Editing a nanobody against a Pseudomonas peptidase inhibitor

The target is a Pseudomonas protein of the peptidase inhibitor I78 family, or possibly one domain of it: MREDGPAHVGPSNFNRKNTMTNEEVLRTLAHLVGTPYAPALKDTIRTLTGRTRVVGPNEMCTREYDVERIQIKAGADLLIQGFDFN

The binder is a nanobody that starts as: QVQLVESGGGLVQSGDSLRLSCTASGRTSGISYMGWYRQAPGKRRELVADIASSGTTNYADSVKGRFTISRDNTKDTVYLQMNSLKPEDTAVYYCNALNTLLLTLYWGKGTQVTVSS

Structure prediction before any mutation:
């Protein structure tokens, strides 16, 4: 019966359903290459990828390594060139 | 690093065919996907087709049935056969390659395809 405590949460089911790999992130965001960066784009990236930690091209970030943190790369013209994870 | 060199673009008439190719060089071990995106003036870059090292393909709806992507893993080369070209296919076509060992998506400089009516 389904009455004993919380819903039948198996280990890591929530994480698997909502977790995008870094390869999938790169493919999902590929269409942004060549577009101008604006700060609002961080929210768009959060929505598209489910990643909460997104850092713009001119922003300071913590020194800790975070394999899930998306670093936006842009040139001097502020056109997006790609994305890193650090 | 990985370098990508495209070829095969040009000016053609509606209904014509073109074949694009793109060769990767450099640290090519670990390339898991190669593909083609296109960008028309004033528009965002959009997926046209990609292909995994396994041979699995994915196409944008707008090109299904007209375009065929293929890959030669021994040459690290991807091809795009474009048949029944339409004016709306006019764009700069960019090759890309995803290297999973380097965790980086690499891009070519692009090749122009122009389809006149």
């Amino acid at each position: 019966m389904r009455e004993d405590g919380p819903a039948h949460v198996g280990p890591s089911n929530f994480n698997r359903k909502n977790t995008m790999t870094n390869e999938e992130v790169l493919r999902t965001l590929a269409h942004l290459v060549g577009t101008p960066y604006a700060p609002a784009l961080k929210d768009t990236i959060r929505t598209l990828t489910g990643r909460t930690r997104v850092v713009g091209p001119n922003e300071m970030c913590t020194r800790e390594y975070d394999v899930e943190r998306i670093q936006i790369k842009a040139g001097a013209d502020l056109l997006i060139q790609g994305f890193d994870f650090n | 690093q990985v370098q990508l060199v495209e070829s095969g673009g040009g000016l053609v008439q509606s209904g014509d065919s073109l074949r694009l190719s793109c060769t990767a060089s450099g640290r090519t071990s670990g390339i898991s996907y190669m593909g083609w995106y296109r960008q028309a003036p004033g528009k965002r870059r959009e997926l046209v087709a990609d292909i995994a090292s396994s041979g699995t393909t994915n196409y944008a709806d707008s090109v299904k049935g007209r375009f065929t992507i293929s890959r030669d893993n021994t040459k690290d080369t991807v091809y795009l056969q474009m048949n029944s070209l339409k004016p709306e296919d006019t764009a700069v076509y960019y090759c890309n390659a995803l290297n999973t060992l380097l965790l980086t998506l690499y891009w070519g400089k692009g090749t122009q395809v122009t389809v006149s009516s």

Numbering runs sequentially along each chain, without an antibody scheme. The target's site comprises a helical stretch from Asn22 to Leu32, the loop after it, and strand residues Lys73 and Gln81 to Phe85. All structures and outcomes here are computed predictions, untested by experiment.

Initially, the binder's Tyr33 in CDR1 and Asp50 in CDR2 engage target Arg27. CDR3 lays Leu98, Thr100, Leu103 and Leu105 along the helix, while framework residues meet target Ala30, His31 and Val33. Every edit is to the binder.

Trial 1 modifies the binder through leucine in place of Tyr33 and lysine in place of Leu98, and predicted affinity falls sharply. Tyr33 had hydrogen-bonded to target Arg27, and Leu98 had rested against target Glu23, Leu26 and Arg27. The variant cannot be placed reliably, but losing that bond and bringing positive charge near the arginine could both hurt.

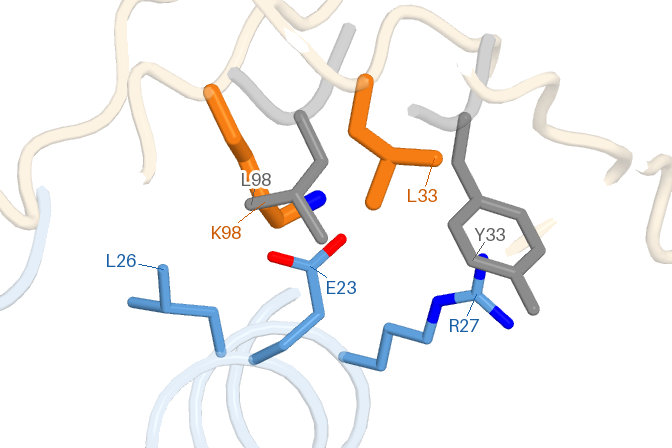
Binder edits Tyr33 to leucine and Leu98 to lysine near target Glu23, Leu26 and Arg27, with old side chains gray, new ones orange and target residues blue. These views use one predicted model apiece and draw its polar contacts as dashes; the text goes by what most predictions agree on, which may be fewer bonds.

Provided trial 2's tyrosine in place of Leu98 and phenylalanine in place of Leu103 are present, the binder's hold is expected to loosen greatly. Leu103 had touched target Asn22 and Phe85. No dependable complex emerges; perhaps rigid rings cannot fit where the leucines do.

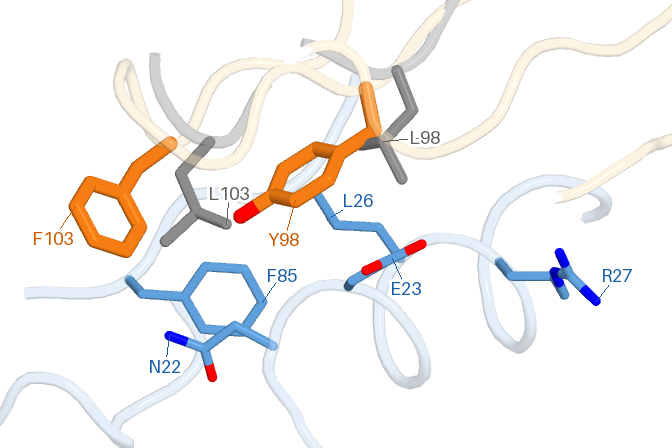
Binder Leu98 to tyrosine and Leu103 to phenylalanine, near target Asn22, Leu26 and Phe85.

In trial 3, with glutamate in place of Leu102 and tryptophan in place of Thr104, predicted binding improves greatly. The threonine had only grazed target Leu26, whereas tryptophan spreads across target Lys73 and Gln81 through Asp84. Position 102 has no stable contact either way, so the broad ring is the likelier cause. Although binder Arg45 leaves target Val33, both edits enter the running best.

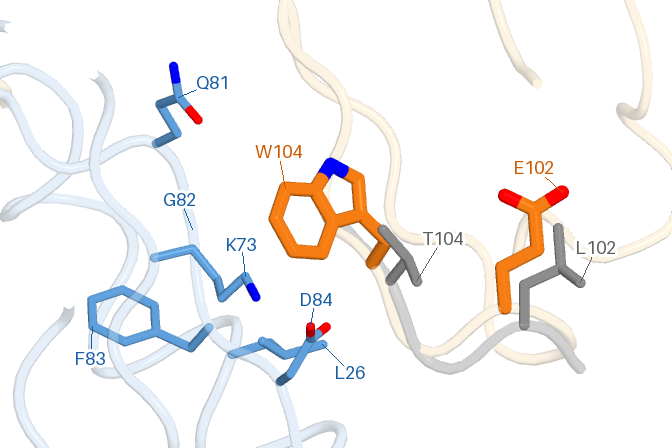
Binder Leu102 to glutamate and Thr104 to tryptophan, with target Leu26, Lys73 and Gln81 through Asp84.

Trial 4 introduces phenylalanine in place of Tyr33 and aspartate in place of Thr100, and predicted affinity holds about steady. The new ring keeps target Arg27 and reaches target Glu23, which also gains a hydrogen bond from binder Ser32. Aspartate, however, puts a like charge beside that glutamate, possibly cancelling these gains. Neither edit is kept.

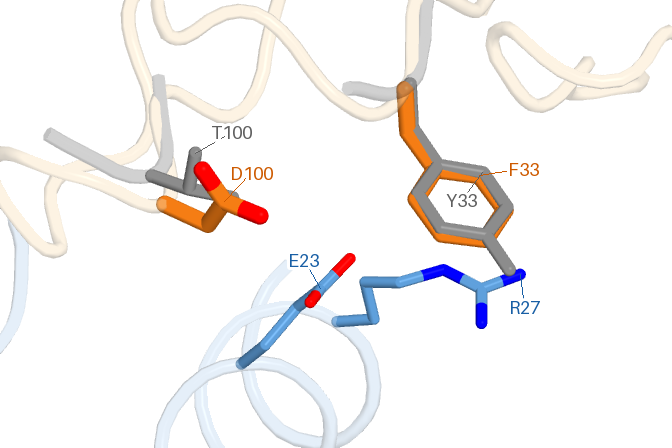
Binder Tyr33 to phenylalanine and Thr100 to aspartate, near target Glu23 and Arg27.

If the binder carries trial 5's arginine in place of Leu98 and proline in place of Thr100, its modelled hold loosens greatly. Both original residues had leaned on target Glu23. Arginine might seem a good partner for that acid, but target Arg27 is also close and could repel it. Without a trustworthy structure, this remains conjecture.

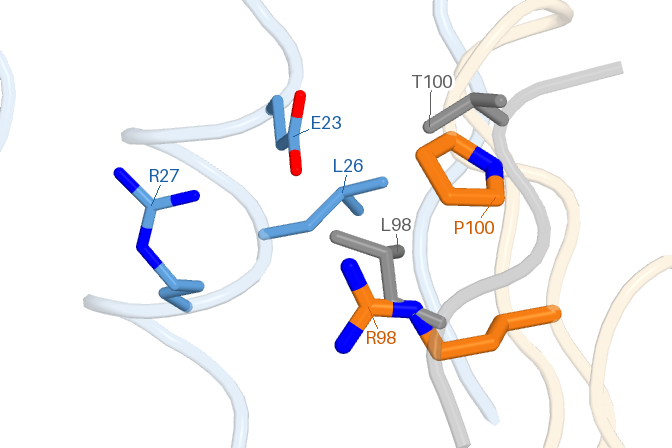
Binder Leu98 to arginine and Thr100 to proline, near target Glu23, Leu26 and Arg27.

With glutamine in place of Thr100 and phenylalanine in place of Leu105, predicted binding weakens severely in trial 6. The old side chains had met target Glu23 and Ala30 respectively. Both replacements are larger and may crowd the helix, though their placement is uncertain.

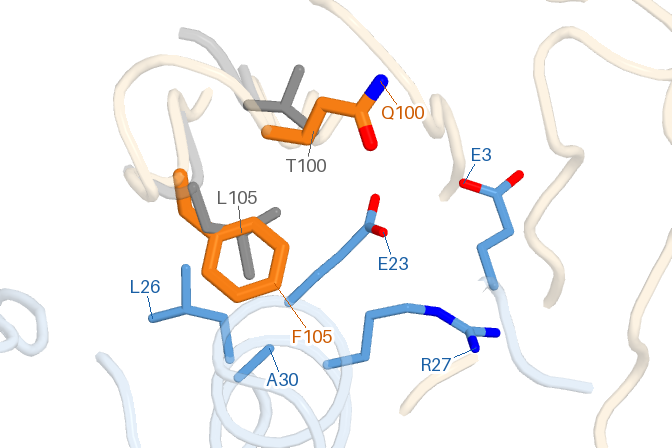
Binder Thr100 to glutamine and Leu105 to phenylalanine, with target Glu23, Arg27 and Ala30.

Trial 7 alters the binder through asparagine in place of Ser32 and phenylalanine in place of Leu98, and computed affinity drops steeply. Ser32 has no consistent contact at this stage, so suspicion falls on exchanging the leucine against the helix for a ring. The variant's own contacts are unresolved.

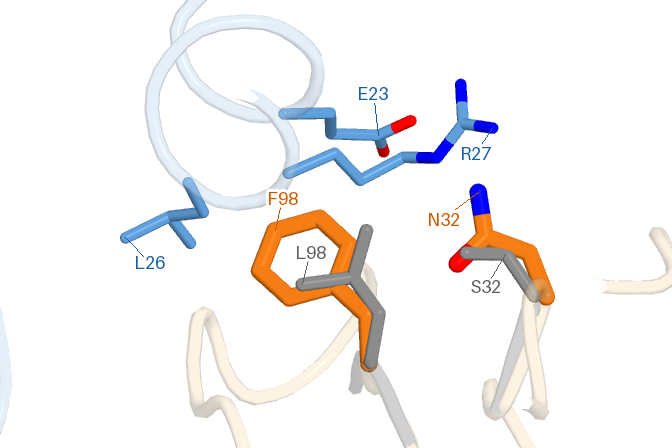
Binder Ser32 to asparagine and Leu98 to phenylalanine, overlaid on the earlier pose by target Glu23, Leu26 and Arg27.

Provided trial 8's asparagine in place of Asp50 and glycine in place of Leu98 are present, the hold is predicted to be far looser. Asparagine lacks the charge for the salt bridge to target Arg27, and glycine has no side chain to cover the helix. Either loss could explain why no clear binding arrangement appears.

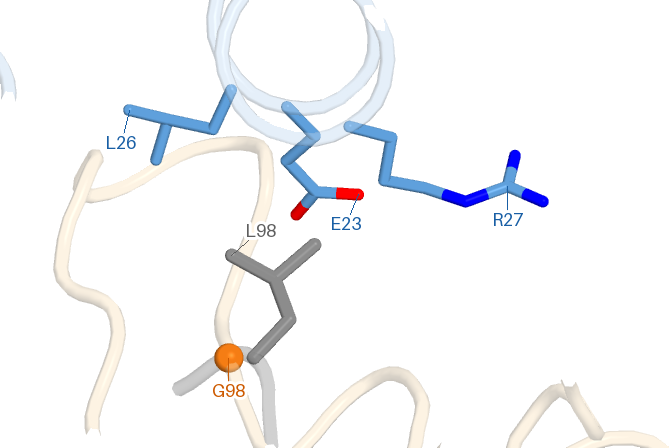
Binder Leu98 to glycine, overlaid on the earlier pose by target Glu23, Leu26 and Arg27.

In trial 9, with tryptophan in place of Tyr33 and arginine in place of Glu102, predicted binding improves. Position 33 lies against target Arg27 before and after, and position 102 still has no steady partner, so the contacts do not explain the gain. A broader ring may cover the target's arginine better. Both edits join the running best.

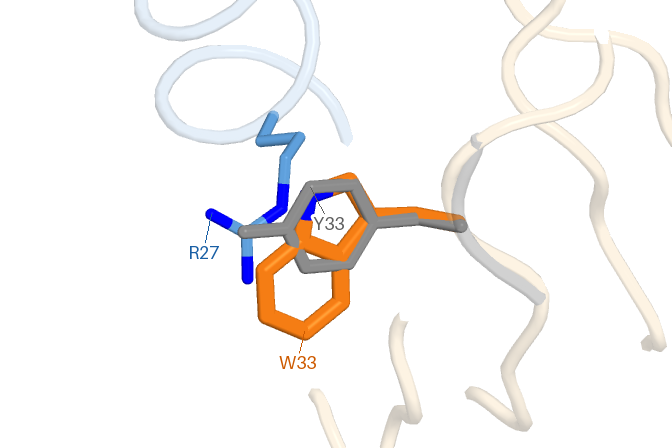
Binder Tyr33 to tryptophan, beside target Arg27.

Trial 10 brings serine in place of Thr100 and proline in place of Leu103, and predicted affinity rises. Serine stays against target Glu23 and adds a hydrogen bond to it. Position 103 trades target Asn22 for Leu26 and Phe85, while binder Leu98 gives up target Leu26. Binder Arg102 now forms a salt bridge with target Asp84, perhaps because proline restrains the loop in a suitable shape. The pair is carried forward.

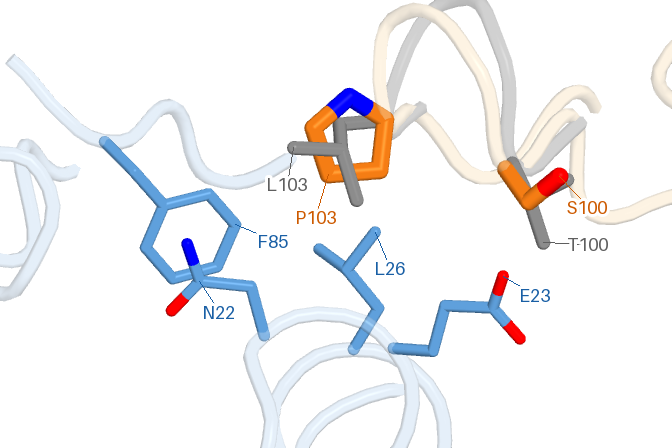
Binder Thr100 to serine and Leu103 to proline, near target Asn22, Glu23, Leu26 and Phe85.

Given glutamate in place of Asp50 and phenylalanine in place of Leu98, the hold is expected to loosen greatly in trial 11. Both old residues had engaged target Arg27, and no reliable fit is found without them. Glutamate keeps the charge, so its extra length or the ring's bulk may be responsible.

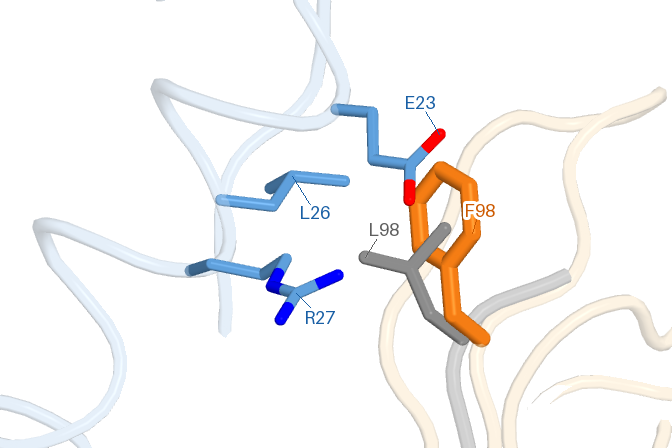
Binder Leu98 to phenylalanine, near target Glu23, Leu26 and Arg27.

With trial 12's aspartate in place of Ser32 and proline in place of Arg102, modelled binding weakens sharply. In the running best, Ser32 hydrogen-bonds to target Glu23; aspartate sets a like charge there instead. Proline removes the bridge to target Asp84. The binder shifts, its Pro103 losing target Leu26 and its Trp104 losing target Gln81.

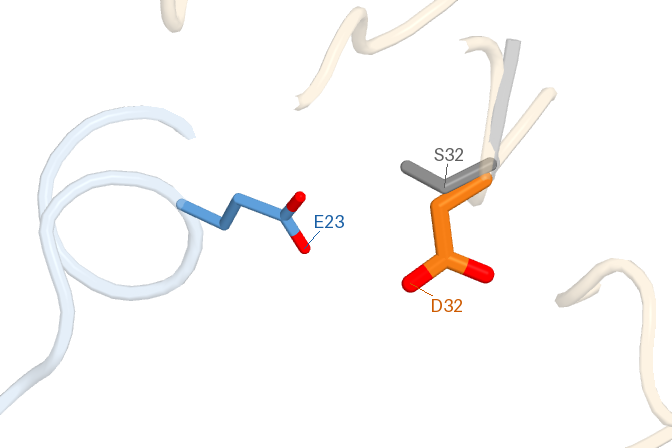
Binder Ser32 to aspartate, beside target Glu23.

Trial 13 puts isoleucine in place of Ser32 and valine in place of Arg102, and predicted affinity falls steeply. Isoleucine only brushes target Glu23, valine cannot pair with target Asp84, and the binder moves again. No like charge is introduced here, suggesting that losing the polar links is costly in itself.

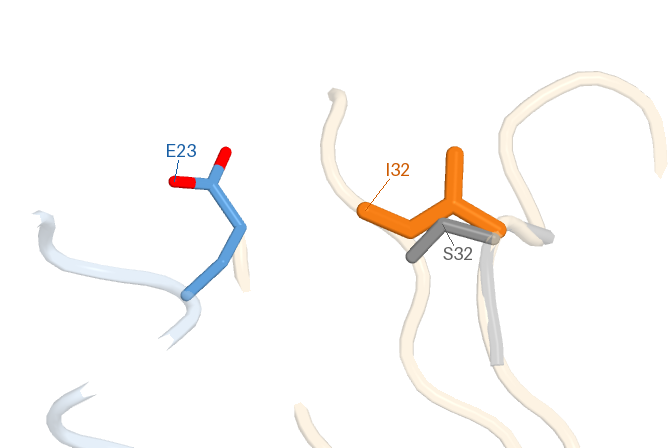
Binder Ser32 to isoleucine, beside target Glu23.

Provided trial 14's leucine in place of Pro103 and threonine in place of Trp104 are present, the computed hold loosens greatly. Leucine returns to target Asn22, and threonine abandons the strands, scarcely reaching target Leu26. Binder Arg102 loses its salt bridge too. Binder Leu98 regains target Leu26, apparently too little to compensate.

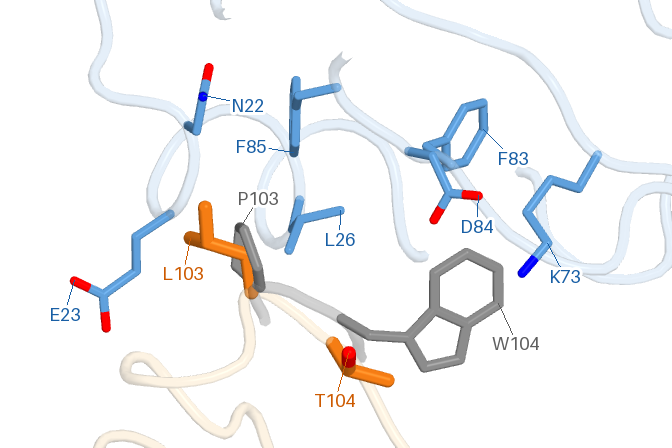
Binder Pro103 to leucine and Trp104 to threonine, with target Asn22, Leu26, Lys73 and Phe83 through Phe85.

In trial 15, with phenylalanine in place of Trp33 and tyrosine in place of Asp50, predicted binding is far weaker. Both positions had held target Arg27, and the new arrangement is uncertain. Phenylalanine at 33 is tolerated in trial 4, which points to the lost salt bridge as the likelier cause.

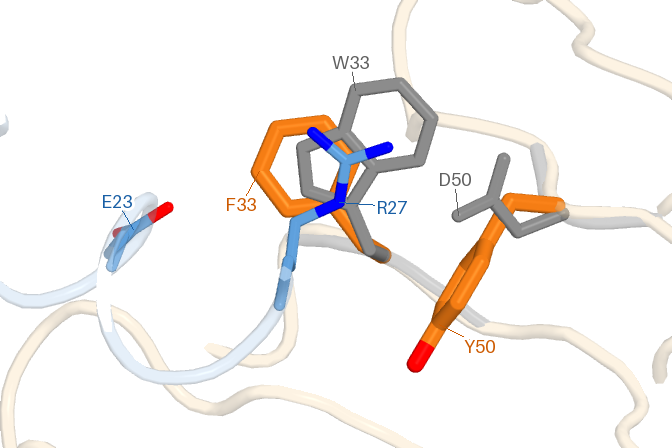
Binder Trp33 to phenylalanine and Asp50 to tyrosine, overlaid on the earlier pose by target Glu23 and Arg27.

Trial 16 modifies the binder through alanine in place of Arg102 and leucine in place of Trp104, and expected affinity drops sharply. The bridge to target Asp84 disappears, and leucine merely skims target Leu26 and Asp84, so hydrophobicity alone seems a poor substitute for a wide ring. Added helix contacts from binder Leu98 and Pro103 do not make up the difference.

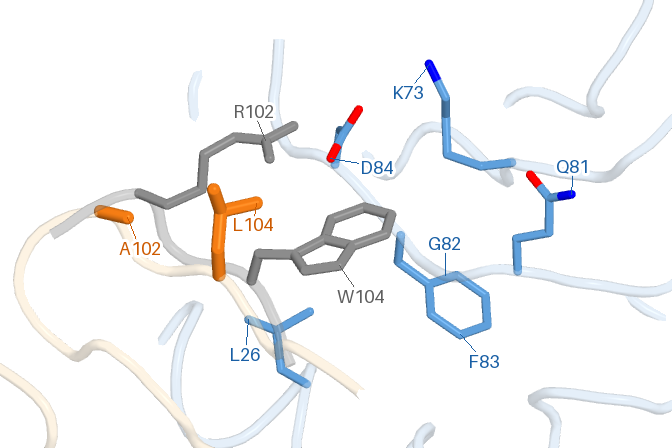
Binder Arg102 to alanine and Trp104 to leucine, with target Leu26, Lys73 and Gln81 through Asp84.

If the binder carries trial 17's alanine in place of Leu98 and leucine in place of Pro103, its predicted hold loosens greatly. No credible complex is obtained. Alanine may be too short to reach target Glu23 and Arg27, and the loop loses the proline that had met target Leu26 and Phe85.

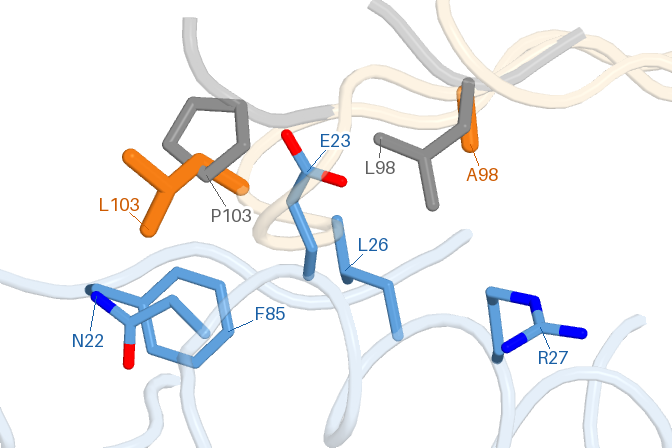
Binder Leu98 to alanine and Pro103 to leucine, overlaid on the earlier pose by target Glu23, Leu26, Arg27 and Phe85.

The best design overall comes from trial 10 and includes the edits of trials 3 and 9. Its interface is confidently modelled, and it is predicted to bind far better than the start: QVQLVESGGGLVQSGDSLRLSCTASGRTSGISWMGWYRQAPGKRRELVADIASSGTTNYADSVKGRFTISRDNTKDTVYLQMNSLKPEDTAVYYCNALNSLRPWLYWGKGTQVTVSS

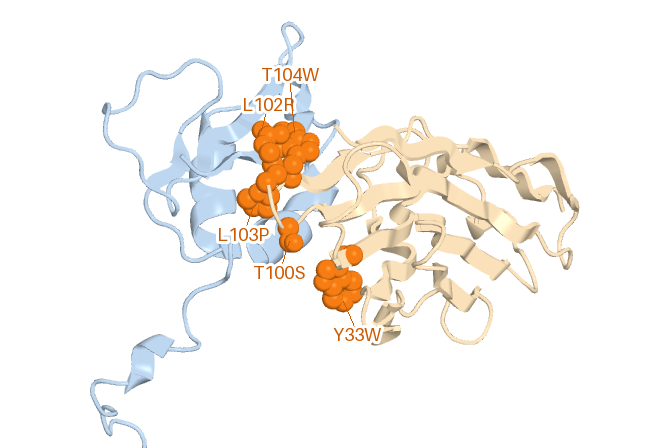
The final complex, with the target pale blue, the binder pale orange and side chains that differ from the start as orange spheres.

Along the helix, the predictions favor surrounding target Arg27 with an aromatic ring at binder position 33, aspartate at 50 and leucine at 98. Small hydroxyl side chains at binder positions 32 and 100 suit target Glu23, while binder Tyr37, Leu105 and Trp107 cover target Ala30. Toward the strands, they favor a broad tryptophan at binder position 104, proline at 103 against target Leu26 and Phe85, and arginine at 102 paired with target Asp84.

Because edits come in pairs, these individual preferences are inferences. Still, every variant that replaces binder Leu98 fares far worse, whether with a charged, aromatic or smaller residue. The predictions also argue against placing acids beside target Glu23, giving up either salt bridge, or shrinking the tryptophan that covers the strands.